# Side-chain swaps in a helical minibinder against the macaque C6orf136 homolog

A tryptophan, set in a helix among threonines and leucines, was the most distinctive residue of the site studied here on the uncharacterized protein C6orf136 homolog from Macaca mulatta. Every structure and binding outcome below was a prediction, with no measurement behind it.

Target sequence: MEEHLSVMYERLRQELPKLFLQSHDYSLYSLDVEFINEILNIRTKGRTWYILSLTLCRFLAWNYFSQLRLEVLQLTRHPENWTLQARWRLVGLPVHLLFLRFYKRDKDELYRTYDAYSTFYLNSSGLICRHRLDKLMPSHSPPTPVKKLLVGALVALGLSEPEPNLNLCSKP

Starting binder sequence: SLMREMYLAFAIRFYNFLKDFREQIREVLRINQEMLREAERRGDSEEYIRTIRREISELRRLIRAAIRLIRLYKRKIEEARRQ

Computed backbone of the complex, before any changes:
């Protein structure tokens, strides 16, 4: 039981810096993985929709920021509830501030940081069956046009009609 | 002019993202197809096999949707270049 947590801990140490920035090893996840993204108010069930959600998160990050890195601040094992918890930080220069680089002496003032908290829940097979993503304070919400673009893309990719939520998979 | 250039930069990035997304979903589809073949060979439960088949169907729908969006954003890029 704790062996699964230790194996996943080591895998996530290697994979978390990639999670929102590039391709990720999705064999770590169960077919029915649930993703709860409180930052974007997106909830999905199923590995297909998890991949979609993470890929769109990567798109948003790389299109909102001209220079971007992700730092894993902490990764902890929690045997009491079969979870791994990560605190991570996105550091980047927003595209809308790029032109101010030529005016500022201290260009570090233009960089923004966004802290987030991920909880990965393991099933009895040692696979991730739920990923909950929460923002930490202080943080900035995505601009409304970015959220509209995300919702529009999700409708075009998986929905033929408007739906109030993206609970697309009915699998247990 | 500046707004057009920013729009083009975004549209090109999103177009390239969609192509990458399509390829990632195609790879997941291949993995699920192999899982299905193994599950059928082992004689796994009907419920497990139905689960894998459902995921394969959703992946195919997602690939088709990605293709539609790729075509849409290609047109948006071409239109913006013409003004």

The 83-residue starting binder served as the first running best. Each mutant was made from the running best and compared with it, and all swaps were in the binder.

## Mutant 1: phenylalanine 17 to isoleucine, leucine 59 to tyrosine

Binder Phe17 in helix 1 and Leu59 in helix 2 had no assignable partners, because the starting design could not be placed reliably on the target. Predicted binding stayed just as poor. The mutant's placement was also uncertain, and neither swap was kept.

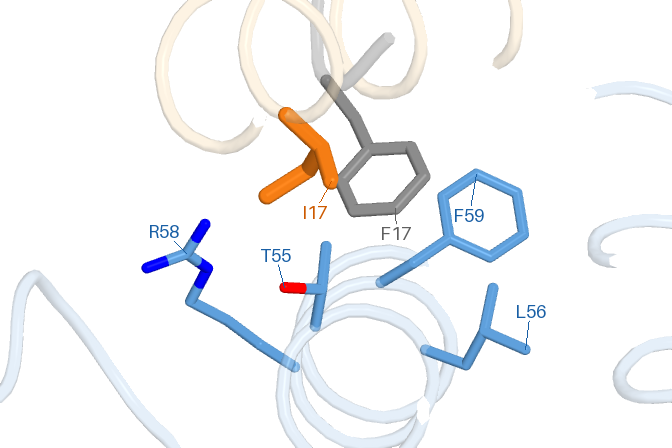
Phenylalanine 17 to isoleucine, with the old side chain gray, the new one orange, and target Thr55, Leu56, Arg58 and Phe59 blue. Here and below, any dashes link polar atoms that lie close in one sampled model; the text counts only contacts that most of the models share.

## Mutant 2: arginine 13 to leucine, leucine 59 to tyrosine

The same tyrosine was paired with removal of a positive charge from helix 1, where binder Arg13 had no known partner. By the model, this mutant was no more likely to bind. No dependable interface emerged, and it was set aside.

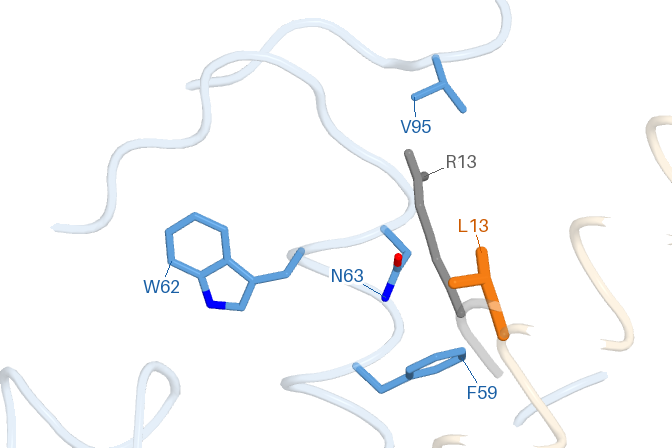
Arginine 13 to leucine, with target Phe59, Trp62, Asn63 and Val95.

## Mutant 3: phenylalanine 10 to asparagine, phenylalanine 17 to valine

Two helix 1 rings with undefined contacts gave way to smaller side chains, one polar and one branched. Predicted binding was unchanged. The binder's position remained unsettled, and the start stayed the running best.

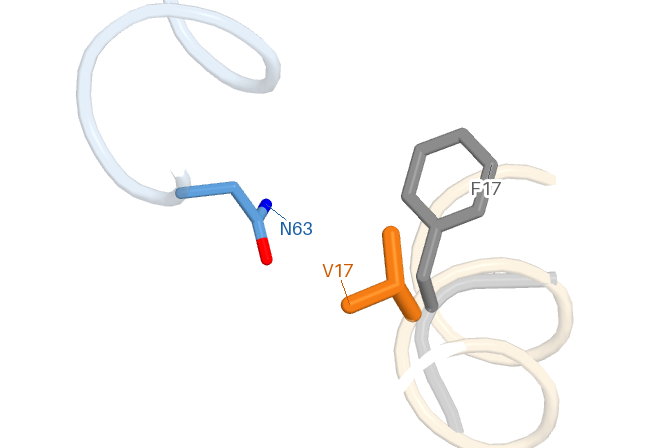
Phenylalanine 17 to valine, with target Asn63 and the old binder superimposed on the new pose.

## Mutant 4: phenylalanine 14 to valine, phenylalanine 21 to methionine

The other helix 1 phenylalanines, likewise without established partners, became nonaromatic but stayed hydrophobic. The modelled prospect of binding remained equally low. No trustworthy contacts could be read, and the swaps were dropped.

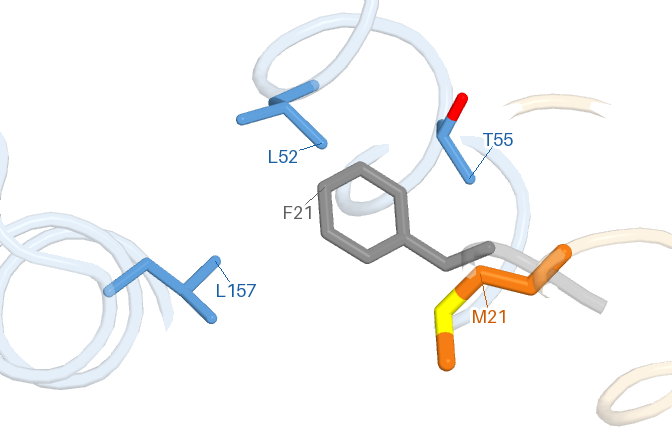
Phenylalanine 21 to methionine, with target Leu52, Thr55 and Leu157.

## Mutant 5: glutamine 24 to leucine, leucine 62 to valine

Binder Gln24 in helix 1 lost its amide and Leu62 in helix 2 was shortened; neither had defined contacts. Predicted binding was about the same. The complex was still uncertain, and the start was retained.

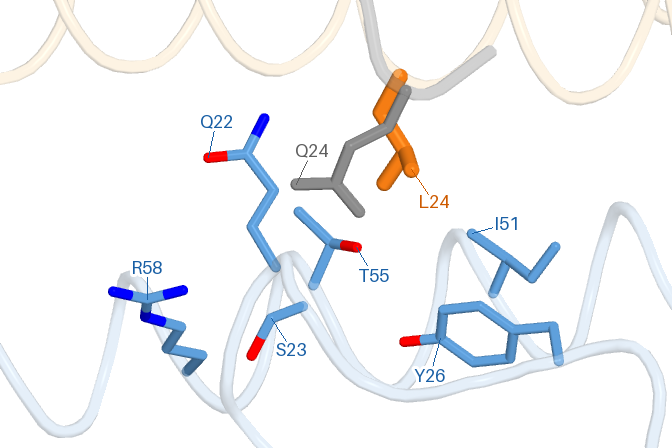
Glutamine 24 to leucine, with target residues including Tyr26, Ile51, Thr55 and Arg58.

## Mutant 6: phenylalanine 17 to tyrosine, glutamine 24 to tyrosine, arginine 54 to tryptophan

Aromatics capable of hydrogen bonding replaced residues of unknown role on both helices. The model found binding as unlikely as before. The new rings brought no clear docking arrangement and were not carried forward.

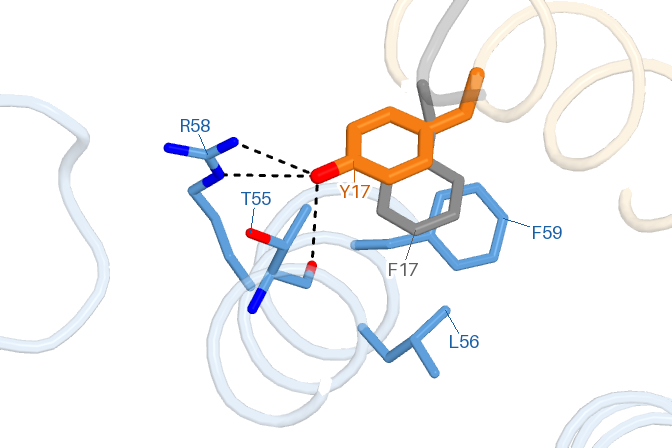
Phenylalanine 17 to tyrosine, with target Thr55, Leu56, Arg58 and Phe59.

## Mutant 7: phenylalanine 17 to leucine, phenylalanine 21 to methionine, asparagine 32 to tyrosine

Helix 1 lost two rings and gained one farther along, all at positions without assigned partners. Predicted binding remained poor. With no reliable complex to interpret, the cause was unclear, and the running best stood.

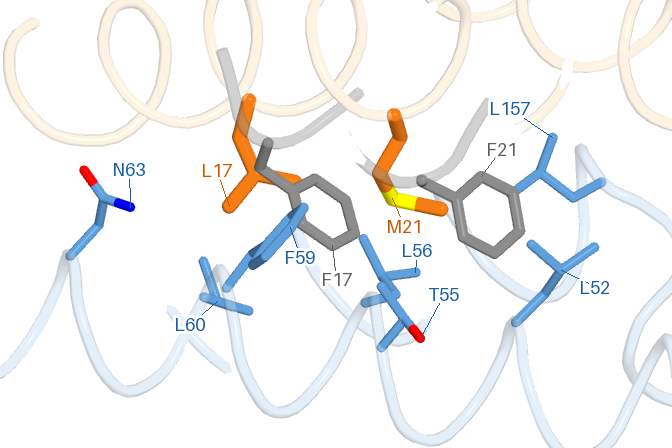
Phenylalanine 21 to methionine and phenylalanine 17 to leucine, with target residues including Leu52, Thr55, Leu56, Phe59 and Leu157.

## Mutant 8: threonine 51 to methionine, leucine 59 to alanine

In helix 2, binder Thr51 was lengthened and Leu59 cut back to a methyl group; neither had known contacts. Predicted binding was greatly improved, and this mutant became the running best.

The binder now took a defined position, with its Met51 against target loop residues Leu31 and Asp32 and its Ala59 just grazing target Thr48. Methionine may have supplied the reach needed to cover the loop. Alanine may have let the helix approach where leucine, or the tyrosine of mutants 1 and 2, was too bulky. Neither swap was tested alone, so the credit could not be divided.

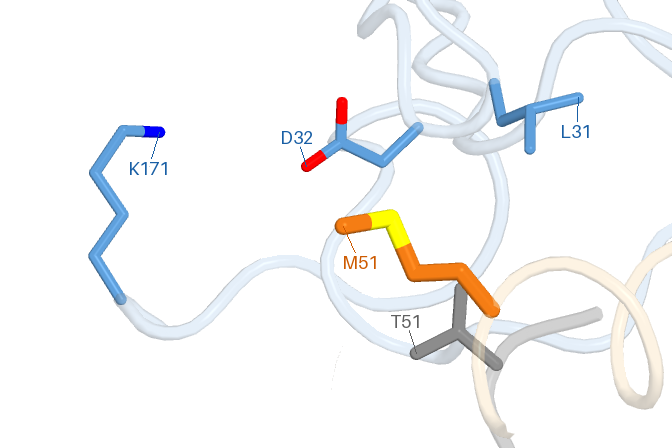
Threonine 51 to methionine, with target Leu31, Asp32 and Lys171.

## Mutant 9: alanine 65 to leucine, leucine 69 to valine

Farther along helix 2, binder Ala65 rested on target Leu157, and binder Leu69 on target Ala156 and Leu157. The swaps reduced predicted binding and were discarded.

Binder Leu65 still met target Leu157, but binder Val69 made no lasting contact. Binder Met35 and Tyr48 also left target Leu31, although hydrogen bonds appeared elsewhere. Valine was perhaps too short, or the larger residue at 65 may have shifted the helix.

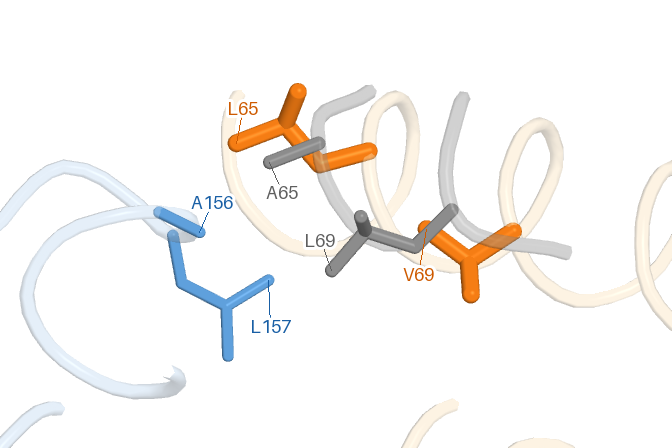
Alanine 65 to leucine and leucine 69 to valine, with target Ala156 and Leu157.

## Mutant 10: phenylalanine 14 to threonine, isoleucine 25 to phenylalanine

In helix 1, binder Phe14 lay against target Phe59, while binder Ile25 only brushed target Thr48. By the model, the mutant was more likely to bind, and it became the running best.

Binder Phe25 covered target Thr48, Ile51 and Leu52, and binder Thr14 still met target Phe59. Binder Gln24 and Asn32 gained hydrogen bonds to target Thr55 and Arg47, respectively, while binder Phe10, Arg13 and Phe17 lost some packing. The new ring plausibly filled a hydrophobic patch that isoleucine could not span, although its effect was not isolated.

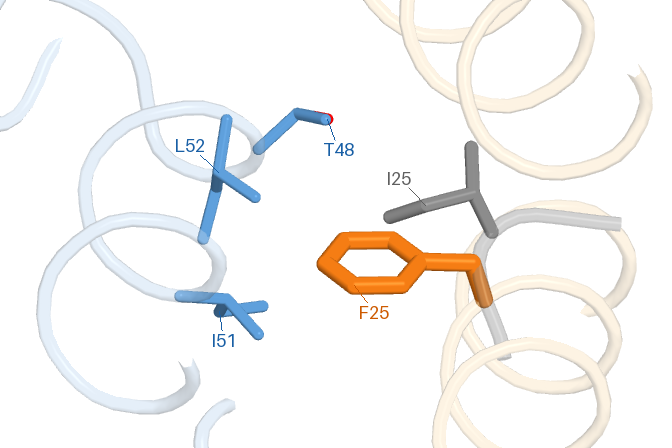
Isoleucine 25 to phenylalanine, with target Thr48, Ile51 and Leu52.

## Mutant 11: phenylalanine 21 to leucine, glutamate 58 to asparagine, leucine 62 to valine

Binder Phe21 in helix 1 contacted target Leu52 and Thr55. In helix 2, binder Glu58 lay on target Thr48 and Trp49, hydrogen bonding to the latter, close to target Glu161. Binder Leu62 touched target Leu52 and Leu157. Predicted binding was slightly improved, and all three swaps entered the running best.

Binder Leu21 kept the old partners and added target Leu157, while binder Val62 settled on target Trp49 and Leu52. Binder Asn58 retained the packing but lost both the hydrogen bond and the negative charge. Binder Phe17 regained target Leu56, and binder Arg61 bonded to the backbone of target Gly158. Relief of charge repulsion or a closer hydrophobic fit could have produced the small gain.

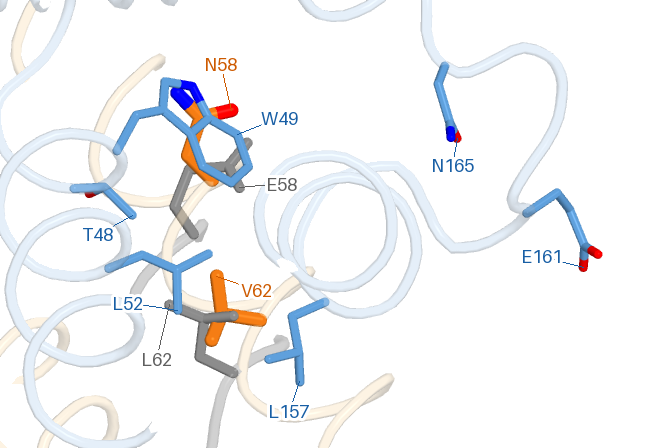
Glutamate 58 to asparagine and leucine 62 to valine, with target residues including Thr48, Trp49, Leu52, Leu157 and Glu161.

## Mutant 12: leucine 21 to methionine, valine 28 to glutamate

On helix 1, binder Leu21 bridged target Leu52, Thr55 and Leu157, and binder Val28 skimmed target Thr48 and Ile51. Predicted binding was essentially unchanged, so the running best stood.

Binder Glu28 formed a salt bridge with target Arg47 and leaned on target Ile51, but binder Met21 kept only target Thr55. The charge pair and the lost packing may have offset each other.

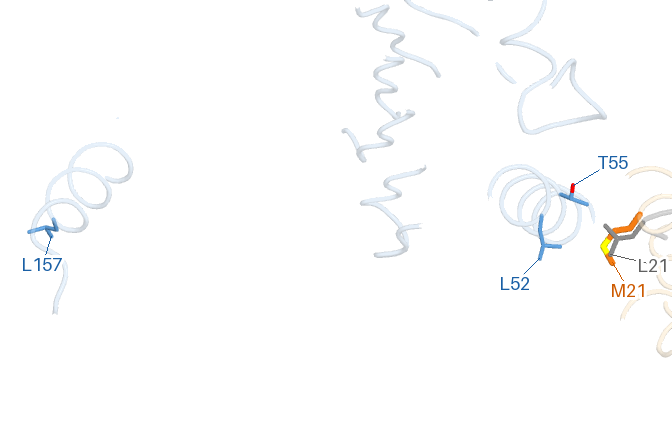
Leucine 21 to methionine, with target Leu52, Thr55 and Leu157.

## Mutant 13: threonine 14 to isoleucine, arginine 68 to serine

Binder Thr14 in helix 1 by now scarcely reached target Phe59, and binder Arg68 in helix 2 had no consistent partner. The model judged the mutant about as likely to bind, and it was not kept.

Binder Ile14 packed against target Phe59, binder Ser68 stayed unengaged, and binder Val62 lost target Leu52. Extra packing at position 14 seemed to offer little in this combination.

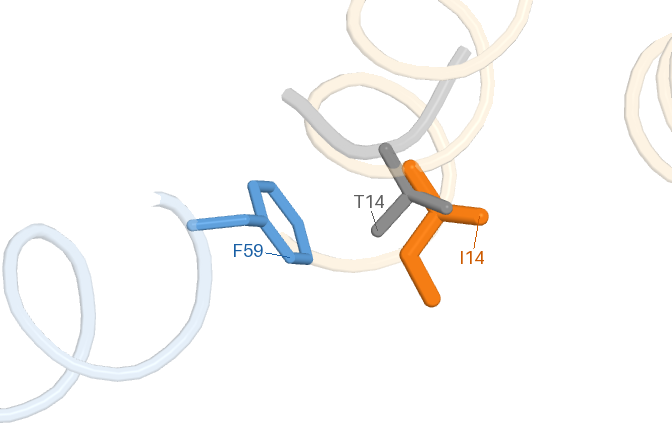
Threonine 14 to isoleucine, with target Phe59.

## Mutant 14: phenylalanine 25 to threonine, asparagine 58 to leucine

Binder Phe25 in helix 1 sat over target Thr48, Ile51 and Leu52, and binder Asn58 in helix 2 against target Thr48 and Trp49. This mutant was less likely to bind, by the model, and was dropped.

Binder Leu58 kept the same partners, but binder Thr25 made only glancing contact with target Thr48 and Ile51. Binder Leu21 lost target Leu157 and binder Gln24 its hydrogen bond, and new packing around target Phe59 apparently did not compensate. Loss of the ring was the likelier cause, consistent with mutant 10, though the leucine could also have contributed.

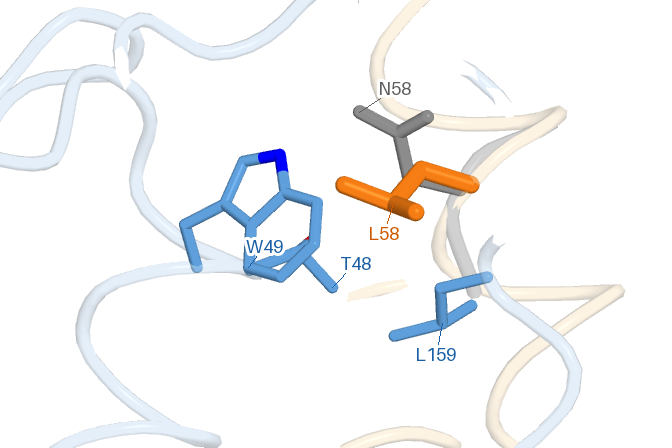
Asparagine 58 to leucine, with target Thr48, Trp49 and Leu159.

## Mutant 15: phenylalanine 10 to leucine, glutamate 55 to asparagine

Binder Phe10 in helix 1 lightly touched target Asn63. Binder Glu55 in helix 2 lay against target Leu31, Gly46 and Arg47, hydrogen bonding to the target backbone at Arg47 and Thr48 and to the Thr48 side chain. Predicted binding hardly moved, and the running best was retained.

Binder Leu10 remained marginal. Binder Asn55 lost the packing but preserved the hydrogen bonds and added one to the backbone of target Leu31, while binder Arg54 engaged target Ser170. Both glutamate and asparagine could plausibly satisfy the backbone amides exposed at the start of the target helix.

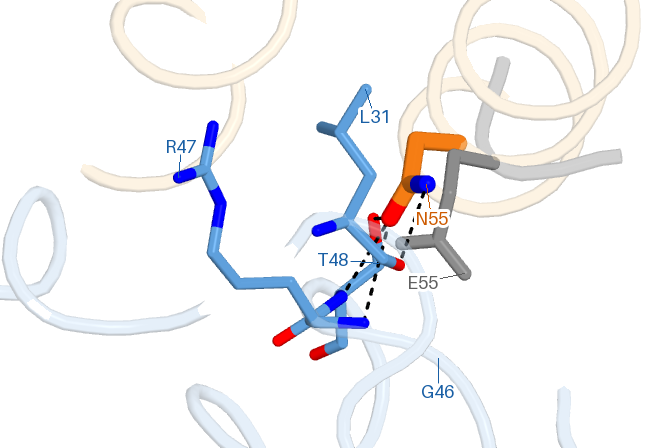
Glutamate 55 to asparagine, with target Leu31, Gly46, Arg47 and Thr48.

## Mutant 16: arginine 13 to tyrosine, tyrosine 48 to aspartate

Binder Arg13 in helix 1 hydrogen bonded to target Asn63, and binder Tyr48 in helix 2 rested on target Leu31. The swaps left predicted binding about level and were not adopted.

Binder Tyr13 lay against target Phe59 and Asn63, whereas binder Asp48 found no stable partner. Packing gained at one end of the interface may have balanced that lost at the other.

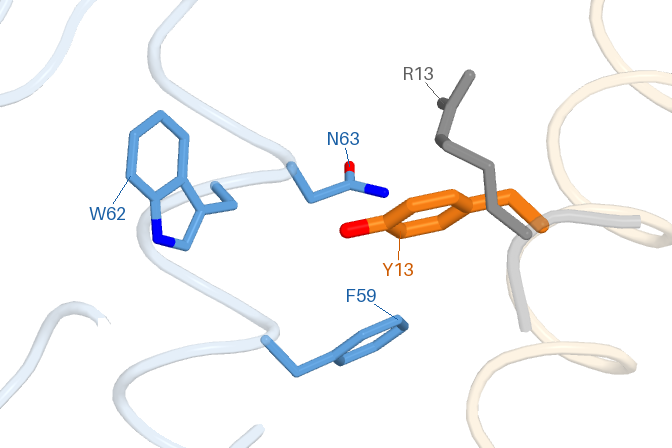
Arginine 13 to tyrosine, with target Phe59, Trp62 and Asn63.

## The overall best design

Mutant 11, carrying the swaps of mutants 8 and 10 as well as its own, was the overall best. Its interface was confidently modelled, and its predicted binding was greatly improved over the start.

Final binder sequence: SLMREMYLAFAIRTYNFLKDLREQFREVLRINQEMLREAERRGDSEEYIRMIRREISNARRVIRAAIRLIRLYKRKIEEARRQ

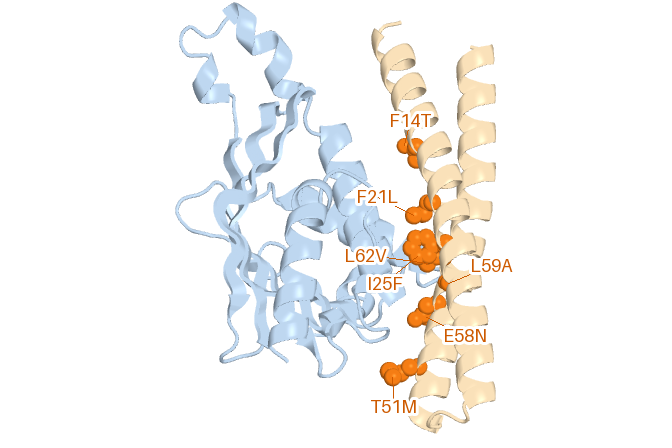
The whole final complex, with the target pale blue, the binder pale orange, and side chains that differ from the start as orange spheres.

## What the predictions favored

The predictions favored hydrophobic cover along the target helix from Thr48 to Phe59. Binder helix 1 supplied it through an aromatic ring at 25, leucine at 21 and phenylalanine at 17, flanked by hydrogen bonds from binder Gln24 and Arg13.

On binder helix 2, the favored pattern combined a long hydrophobic residue at 51 beside the target's Leu31 and Asp32 loop, a hydrogen bond acceptor at 55, and a small residue at 59. Neutral asparagine at 58 and valine at 62 met target Trp49. Binder Ala65 and Leu69 covered target Leu157, and binder Arg61 bonded to the neighboring target backbone. Binder positions 10, 13, 14, 28, 48 and 68 tolerated the swaps tried on this design.

Because every mutant combined swaps, these preferences remained inferences. The predictions argued against bulk at binder position 59, a small polar residue at 25, and enlarging 65 while shortening 69. More tentatively, they disfavored a negative charge at 58, near target Glu161.